Reshaping a minibinder for a pyridoxamine 5'-phosphate oxidase family protein, substitution by substitution

The surface that this binder covers combines a greasy, aromatic center with charged edges. The target is a pyridoxamine 5'-phosphate oxidase family protein from Alphaproteobacteria, and its sequence here may be one domain of the whole. Its helices supply Ala65, Arg68, Pro123, Lys124, Ala126, Leu127 and Tyr128. Strands add Asp35, Ser61 and Phe134, while loops bring Ser37, Asp38, Leu63, Ala64, Phe131, Ser132 and Asp133. Everything described below, structures and effects alike, is calculated by a model, and nobody has measured binding.

Target sequence: MPARTDPIRETDEAARALAARLLREARTASLAVIDPSDGSPFVSRIAFGLAPDGTPLSLVSDLAAHARAMRADPRVSLLLGEPGAKGDPLTYPRLTVQARAEFVPAQAEVRGALRRAWIAVHPKAALYADFSDFHYLWLHPASAFLNAGFGKAYALSRNDLKLTKRLD

The binder is a 64-residue minibinder with three helices. In the starting model, helix 1 does much of the work. Its Leu10 and Phe13 sit against the target's Leu63, Leu14 against Ser61 and Phe134, Phe17 against Phe131, Leu18 against Tyr128, and Leu21 against Leu127 and Tyr128. Around that greasy strip, the binder's Arg4 pairs with the target's Asp35, Tyr7 contacts Ala65 and Arg68, and Asp26 pairs with Lys124. From helix 2, Met39 reaches Ala126 and Leu127. Helix 3 adds Phe44 on Leu127, Arg49 on Phe131, Tyr52 on Phe131 and Asp133, Glu53 hydrogen-bonded to Ser132, and Lys56 in a salt bridge with Asp133.

Starting binder sequence: QFTREDYAELEQFLEKFLEELAKAYDKEENGENDSAEKMENPEFVDFFRKKYEKAKRKLLKKAQ

The first mutant carries Ala63→Leu, near the end of helix 3. It comes out ahead in the prediction and becomes the current lead. Neither the old alanine nor the new leucine has a steady contact with the target, and the only listed change is that the binder's Met39 lets go of the target's Ala126. The contacts therefore don't explain the gain. An effect within the binder itself is possible, but nothing here shows it.

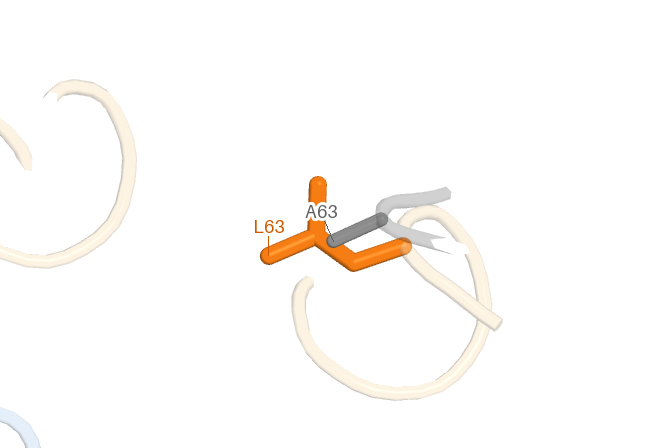
Close-up of Ala63→Leu, with the old side chain in gray and the new one in orange; no target residue (blue) is close enough to be drawn. Each close-up shows one of several predicted models, with close polar atoms joined by dashes; the text follows the consensus of the predictions, so the two can differ.

The next mutant combines Phe17→Tyr on helix 1 with Val45→Thr and Arg49→Val on helix 3. It ranks lower than the current lead, which stays in place. Phe17 had rested on the target's Phe131 and Val45 on Leu127, and both contacts disappear, while Val49 still touches Phe131. New contacts form elsewhere, including a salt bridge from the binder's Arg4 to the target's Asp38, but Tyr25 loses Pro123 and Lys124. Tyr17 and Thr45 each bring a hydroxyl to a greasy area, which may be part of the problem, though the three changes can't be separated.

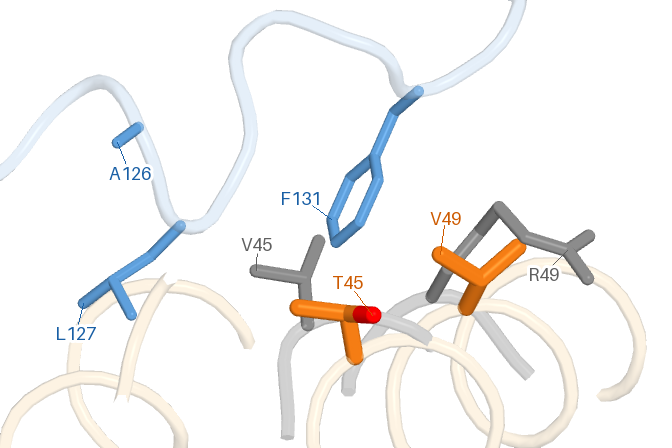
Close-up of Val45→Thr and Arg49→Val near the target's Ala126, Leu127 and Phe131.

Tyr52→Arg tests the middle of helix 3, where the tyrosine lies against the target's Phe131, Asp133 and Phe134 and hydrogen-bonds to Asp133. This substitution is expected to reduce affinity, so the lead doesn't change. Arg52 stays on Phe131 and forms a salt bridge with Asp133, but contact with Phe134 is gone. At the far end of the interface, the binder's Asp26 also loses its salt bridge with Lys124. A plausible reading is that a new charge pair doesn't make up for losing an aromatic ring beside the target's phenylalanines.

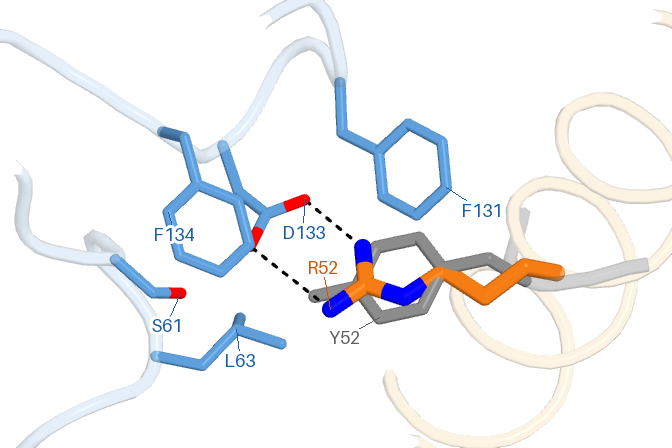
Close-up of Tyr52→Arg with the target's Ser61, Leu63, Phe131, Asp133 and Phe134.

Ala22→Phe puts a large aromatic side chain on helix 1, at a spot where the alanine only grazes the target's Lys124. The mutant is expected to enhance affinity, and it takes over as the current lead. Phe22 now contacts Lys124, Leu127 and Tyr128 together. Some neighbors shift: the binder's Leu14 leaves Ser61 and Leu21 leaves Tyr128, while Tyr7 gains Leu63 and Met39 gains Pro123. The likely benefit is simple: a bigger nonpolar side chain covers a greasy patch that alanine is too small to reach.

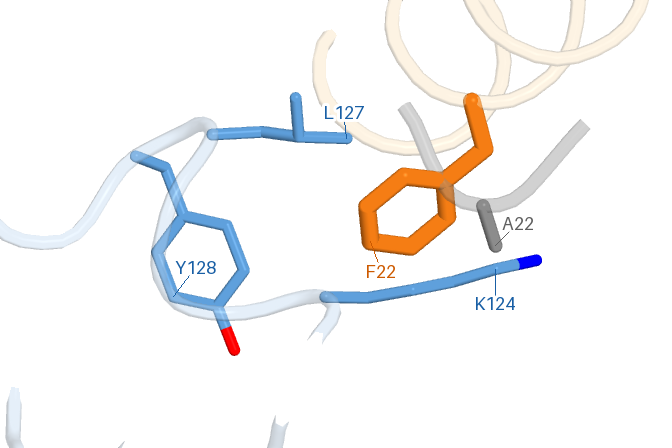
Close-up of Ala22→Phe with the target's Lys124, Leu127 and Tyr128.

Val45→Ile, on helix 3, adds one carbon to a side chain that already rests on the target's Leu127. The mutant ranks level with the current lead, which is kept. Ile45 holds the same contact and no other contact changes. Swapping one branched aliphatic side chain for another seems to preserve the fit without improving it.

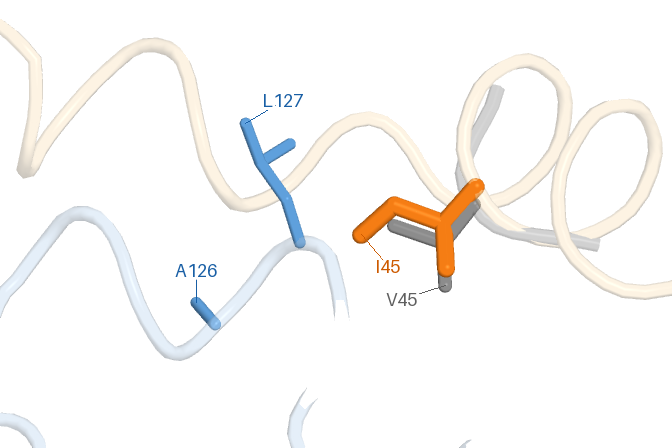
Close-up of Val45→Ile with the target's Ala126 and Leu127.

Another mutant changes three residues: Arg4→Trp at the start of helix 1, and Val45→Tyr and Tyr52→Ile on helix 3. It ranks far lower, and the lead stands. The model doesn't settle on a trustworthy placement for this mutant, so only the old contacts can be discussed. Arg4 had paired with the target's Asp35, Val45 had touched Leu127, and Tyr52 had covered Phe131 and Asp133 with a hydrogen bond to the latter. Tryptophan can't replace arginine's positive charge and isoleucine can't hydrogen-bond through its side chain, so both polar links are probably lost. Which change matters most is unknown.

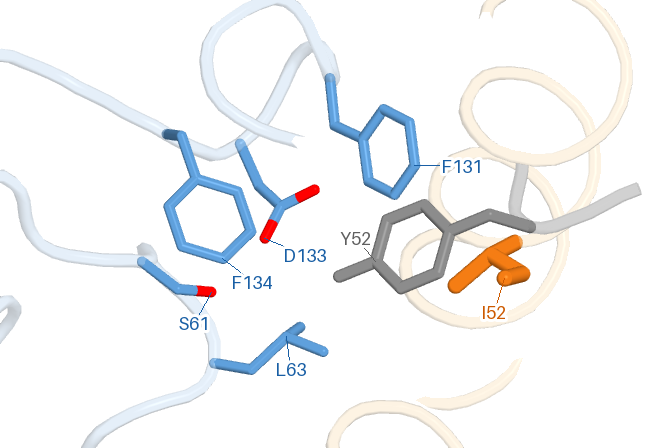
Close-up of Tyr52→Ile, the mutant laid onto the earlier design's pose, with the target's Ser61, Leu63, Phe131, Asp133 and Phe134.

Phe13→Val acts alone on helix 1, where the phenylalanine covers the target's Leu63. Its predicted effect is a large loss of affinity, and the lead is unchanged. Val13 has no steady contact with the target. The binder's Tyr52 picks up Leu63 and Phe134, but Glu53 and Lys56 lose their hydrogen bonds to Ser132. Valine is probably too small to fill the space that the phenylalanine occupied.

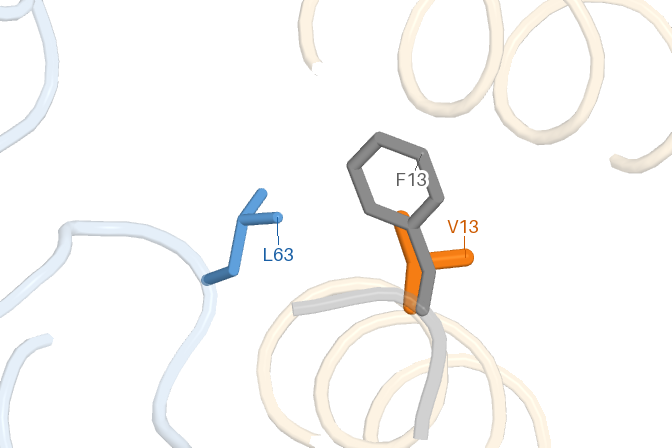
Close-up of Phe13→Val with the target's Leu63.

The next trio is Phe2→His in the leading loop, Arg4→Gln on helix 1 and Glu53→Met on helix 3. Together they come out far behind in the prediction, so the current lead remains. His2 gives up a slight touch on the target's Arg68. Gln4 exchanges the salt bridge with Asp35 for a hydrogen bond to Ser37. Met53 only brushes Ser132, where Glu53 had made hydrogen bonds, including one to the backbone. Tyr7, though unchanged, loses Leu63, Ala64 and Ala65. The loss of charged and polar partners at both ends of the interface fits the result, but the shares can't be divided.

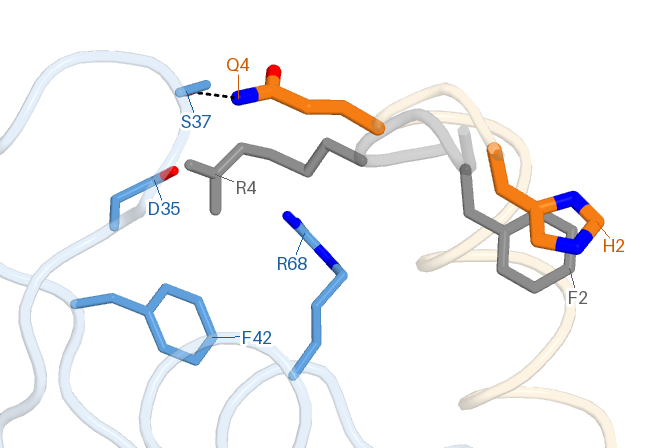
Close-up of Phe2→His and Arg4→Gln with the target's Asp35, Ser37, Phe42 and Arg68.

Leu21→Gln on helix 1, Glu40→Ile on helix 2 and Lys56→Val on helix 3 are tried together. This mutant ranks far lower than the current lead, which is retained. Again there is no reliable pose to read. Before the change, Leu21 sat on the target's Leu127 and Phe131, Glu40 barely reached Arg115 and Ala126, and Lys56 touched Leu63, hydrogen-bonded to Ser132 and paired with Asp133. One likely cost is charge, since valine can't form that salt bridge. Glutamine also places a polar group against greasy neighbors.

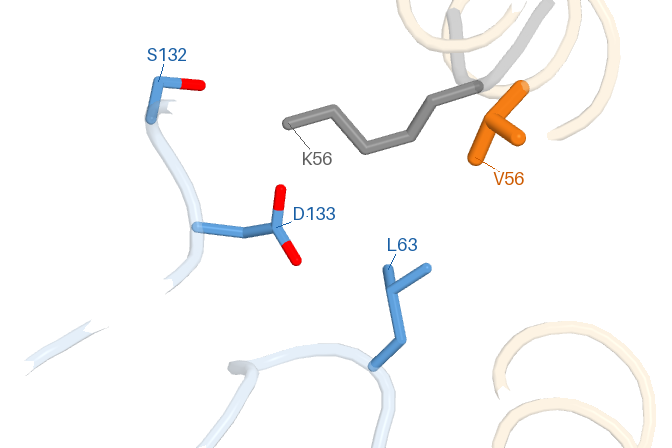
Close-up of Lys56→Val, the mutant laid onto the earlier design's pose, with the target's Leu63, Ser132 and Asp133.

Leu18→Asp places an acid on helix 1, facing the target's Tyr128. Affinity is expected to drop sharply, and the lead holds. Asp18 keeps no steady contact with the target. Nearby, the binder's Leu14 gains Ser61, Leu63 and Ala64, but Tyr7 loses Leu63, and Glu11 loses both Ala64 and its hydrogen bond to the backbone of Ala65. A short, charged side chain is a poor substitute for leucine's nonpolar contact, which probably accounts for at least part of the drop.

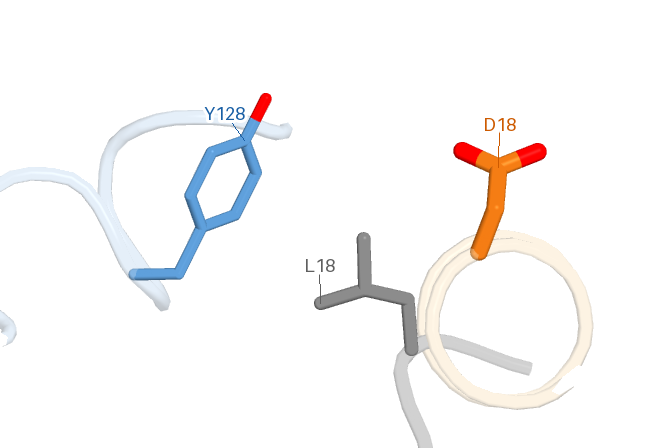
Close-up of Leu18→Asp with the target's Tyr128.

A further triple mutant joins Leu10→Gly and Leu18→Ile on helix 1 with Glu53→His on helix 3. It falls far behind the current lead in the prediction and isn't carried forward. Ile18 still touches the target's Tyr128, but Gly10 hardly meets Leu63. His53 loses the hydrogen bonds to Ser132 and only skims Phe131. Since Ile18 keeps its contact, the emptied position 10 and the lost polar links at 53 look like the likelier causes, though no single-residue test separates them.

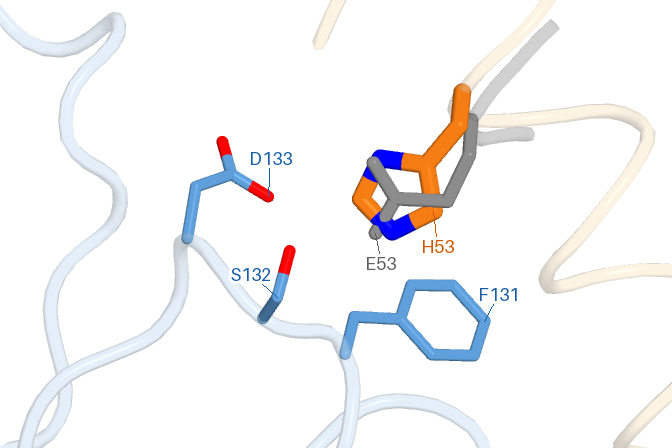
Close-up of Glu53→His with the target's Phe131, Ser132 and Asp133.

Phe48→Asp changes a helix 3 residue that only grazes the target's Phe131. The mutant ranks lower, leaving the lead as it was. Asp48 grazes Phe131 just as lightly, so the direct contact says little. What does change is next door: the binder's Phe44 loses its hold on the target's Leu127. Perhaps Phe48 helps to keep Phe44 in place, and a charged side chain doesn't.

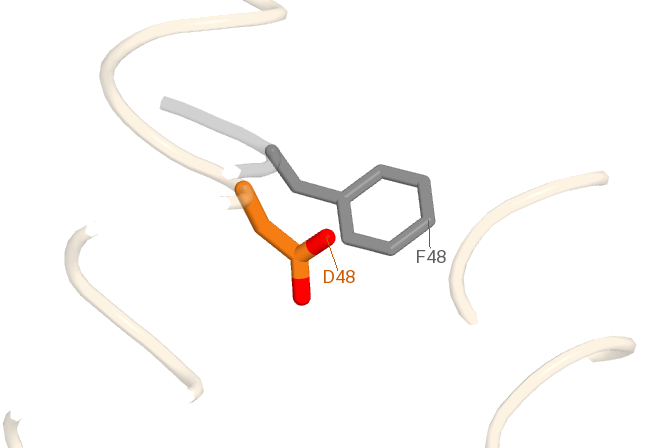
Close-up of Phe48→Asp; no target residue is close enough to be drawn.

Three substitutions on helix 1 come next: Leu10→Met, Glu20→Tyr and Tyr25→Phe. The combination comes out ahead in the prediction and becomes the current lead. Met10 still rests on the target's Leu63, Phe25 still rests on Leu127, and residue 20 has no steady contact before or after. The contact list is thus unchanged, and it doesn't explain the improvement. The most that can be said is that the two contacting positions accept these nonpolar side chains; the gain belongs to the set, not to any one member.

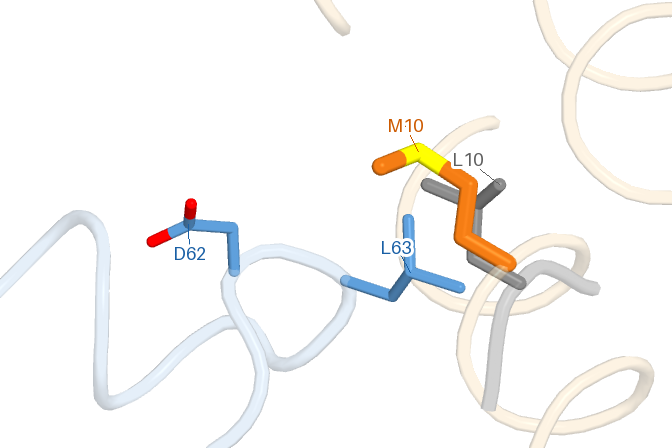
Close-up of Leu10→Met with the target's Asp62 and Leu63.

Phe48→Leu returns to helix 3, this time with a nonpolar replacement. It is expected to reduce affinity, and the lead stays. Leu48 lightly touches the target's Leu127 and Phe131, and the binder's Phe25 gains Lys124. Yet Phe44 loses Leu127, exactly as it does with aspartate at 48. Charge alone therefore can't be the explanation; the aromatic ring or its size may be what supports Phe44.

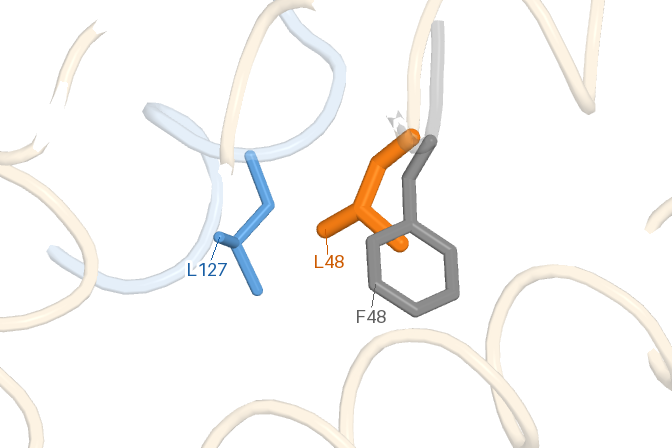
Close-up of Phe48→Leu with the target's Leu127.

Asp34→Pro sits in the loop between helices 1 and 2, away from the target. The prediction puts it level with the current lead, which doesn't change. Neither residue has a steady target contact. The binder's Glu40 does gain a salt bridge with the target's Arg115, but this brings no clear benefit.

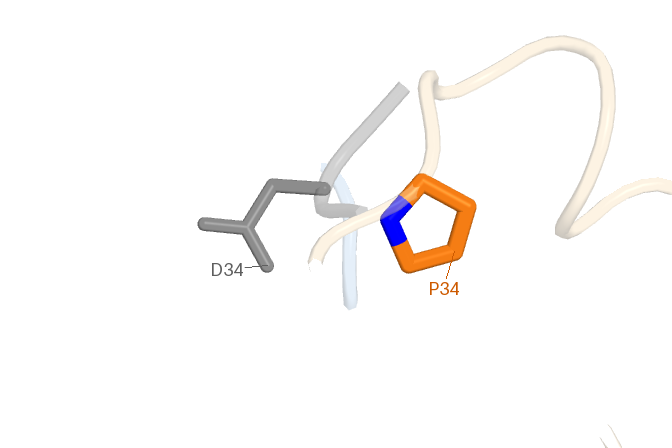
Close-up of Asp34→Pro, the old binder laid onto the new pose; no target residue is close enough to be drawn.

Gln1→Gly trims the side chain of the very first residue. Predicted affinity is essentially unchanged, and the lead is kept. The residue has no steady contact with the target in either form, which fits the flat result.

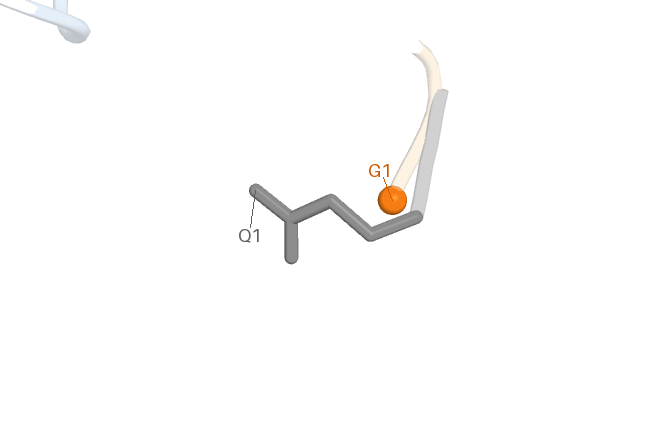
Close-up of Gln1→Gly; no target residue is close enough to be drawn.

Glu40→Thr removes a negative charge from helix 2. The mutant neither gains nor loses rank to any real extent, so the lead continues. In the current lead, Glu40 has no steady target contact, and Thr40 makes none either. The charge seems to be dispensable here.

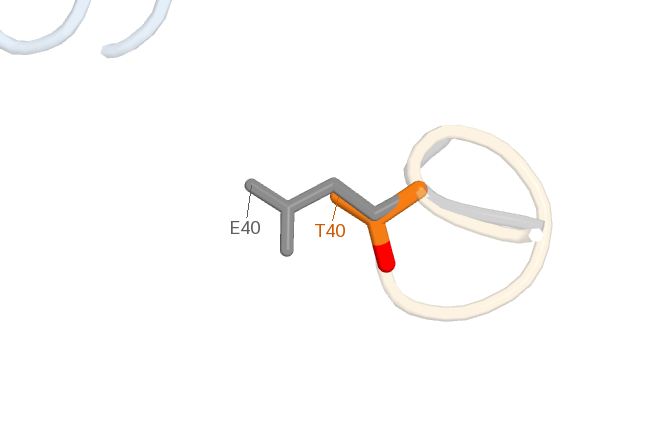
Close-up of Glu40→Thr; no target residue is close enough to be drawn.

Lys38→Ala on helix 2 is combined with Pro42→Glu and Arg49→Ala on helix 3. The prediction shows no meaningful difference, and the lead remains. Residues 38 and 42 don't steadily touch the target in either version. Ala49 still contacts the target's Phe131, as arginine did, so the long charged side chain appears unnecessary for that contact.

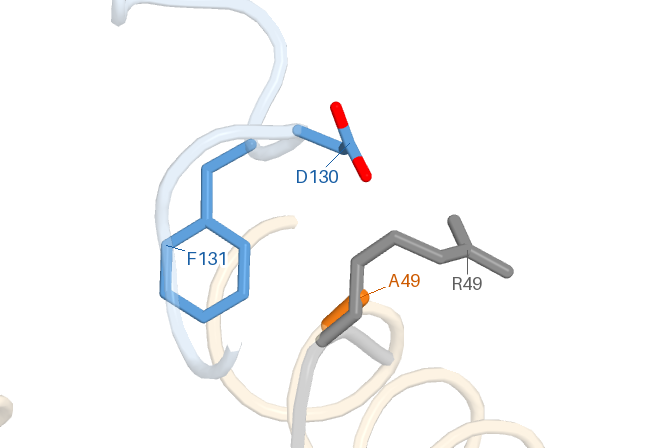
Close-up of Arg49→Ala with the target's Asp130 and Phe131.

Val45→Ile is tried once more, now on the updated lead. It again ranks about the same, and the lead isn't replaced. Ile45 keeps the contact with the target's Leu127, and nothing else moves. The two side chains look interchangeable in both backgrounds.

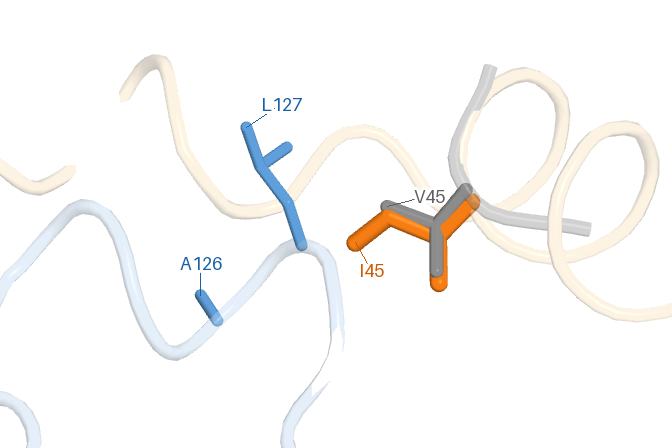
Close-up of Val45→Ile in the later background, with the target's Ala126 and Leu127.

The overall best is therefore the lead that carries Ala63→Leu, Ala22→Phe, Leu10→Met, Glu20→Tyr and Tyr25→Phe. It ranks far higher than the starting design, and its modelled interface is confident.

Final binder sequence: QFTREDYAEMEQFLEKFLEYLFKAFDKEENGENDSAEKMENPEFVDFFRKKYEKAKRKLLKKLQ

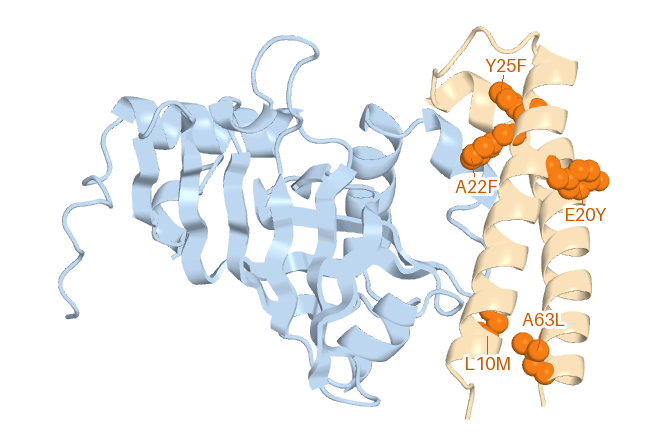
The whole final complex, with the target in pale blue, the binder in pale orange, and the side chains that differ from the start as orange spheres.

For this target, the predictions favor a continuous nonpolar face on helix 1. Position 13 favors phenylalanine over valine for the target's Leu63, and position 18 favors leucine over aspartate for Tyr128. Position 22 favors a large aromatic that spans Lys124, Leu127 and Tyr128. Position 10 accepts leucine or methionine, while phenylalanine at 17 and leucine at 21 keep sound contacts; their replacements fared poorly, but only in combinations. On helix 3, valine and isoleucine serve equally at 45, phenylalanine is favored at 48 although it hardly touches the target, and tyrosine at 52 outranks arginine.

The rim wants matched polarity. Arg4 faces the target's Asp35, Glu53 hydrogen-bonds to Ser132, and Lys56 pairs with Asp133. Every mutant that changes one of these ranks far lower, but each also changes other residues, so their individual worth is unproven. What the predictions disfavor most clearly is a small side chain at 13 or an acid at 18. Positions 1, 34 and 40 tolerate the single changes tried, which makes them unpromising places to look for tighter predicted binding. Ala63→Leu is the reminder that a predicted gain can arise without any new contact with the target.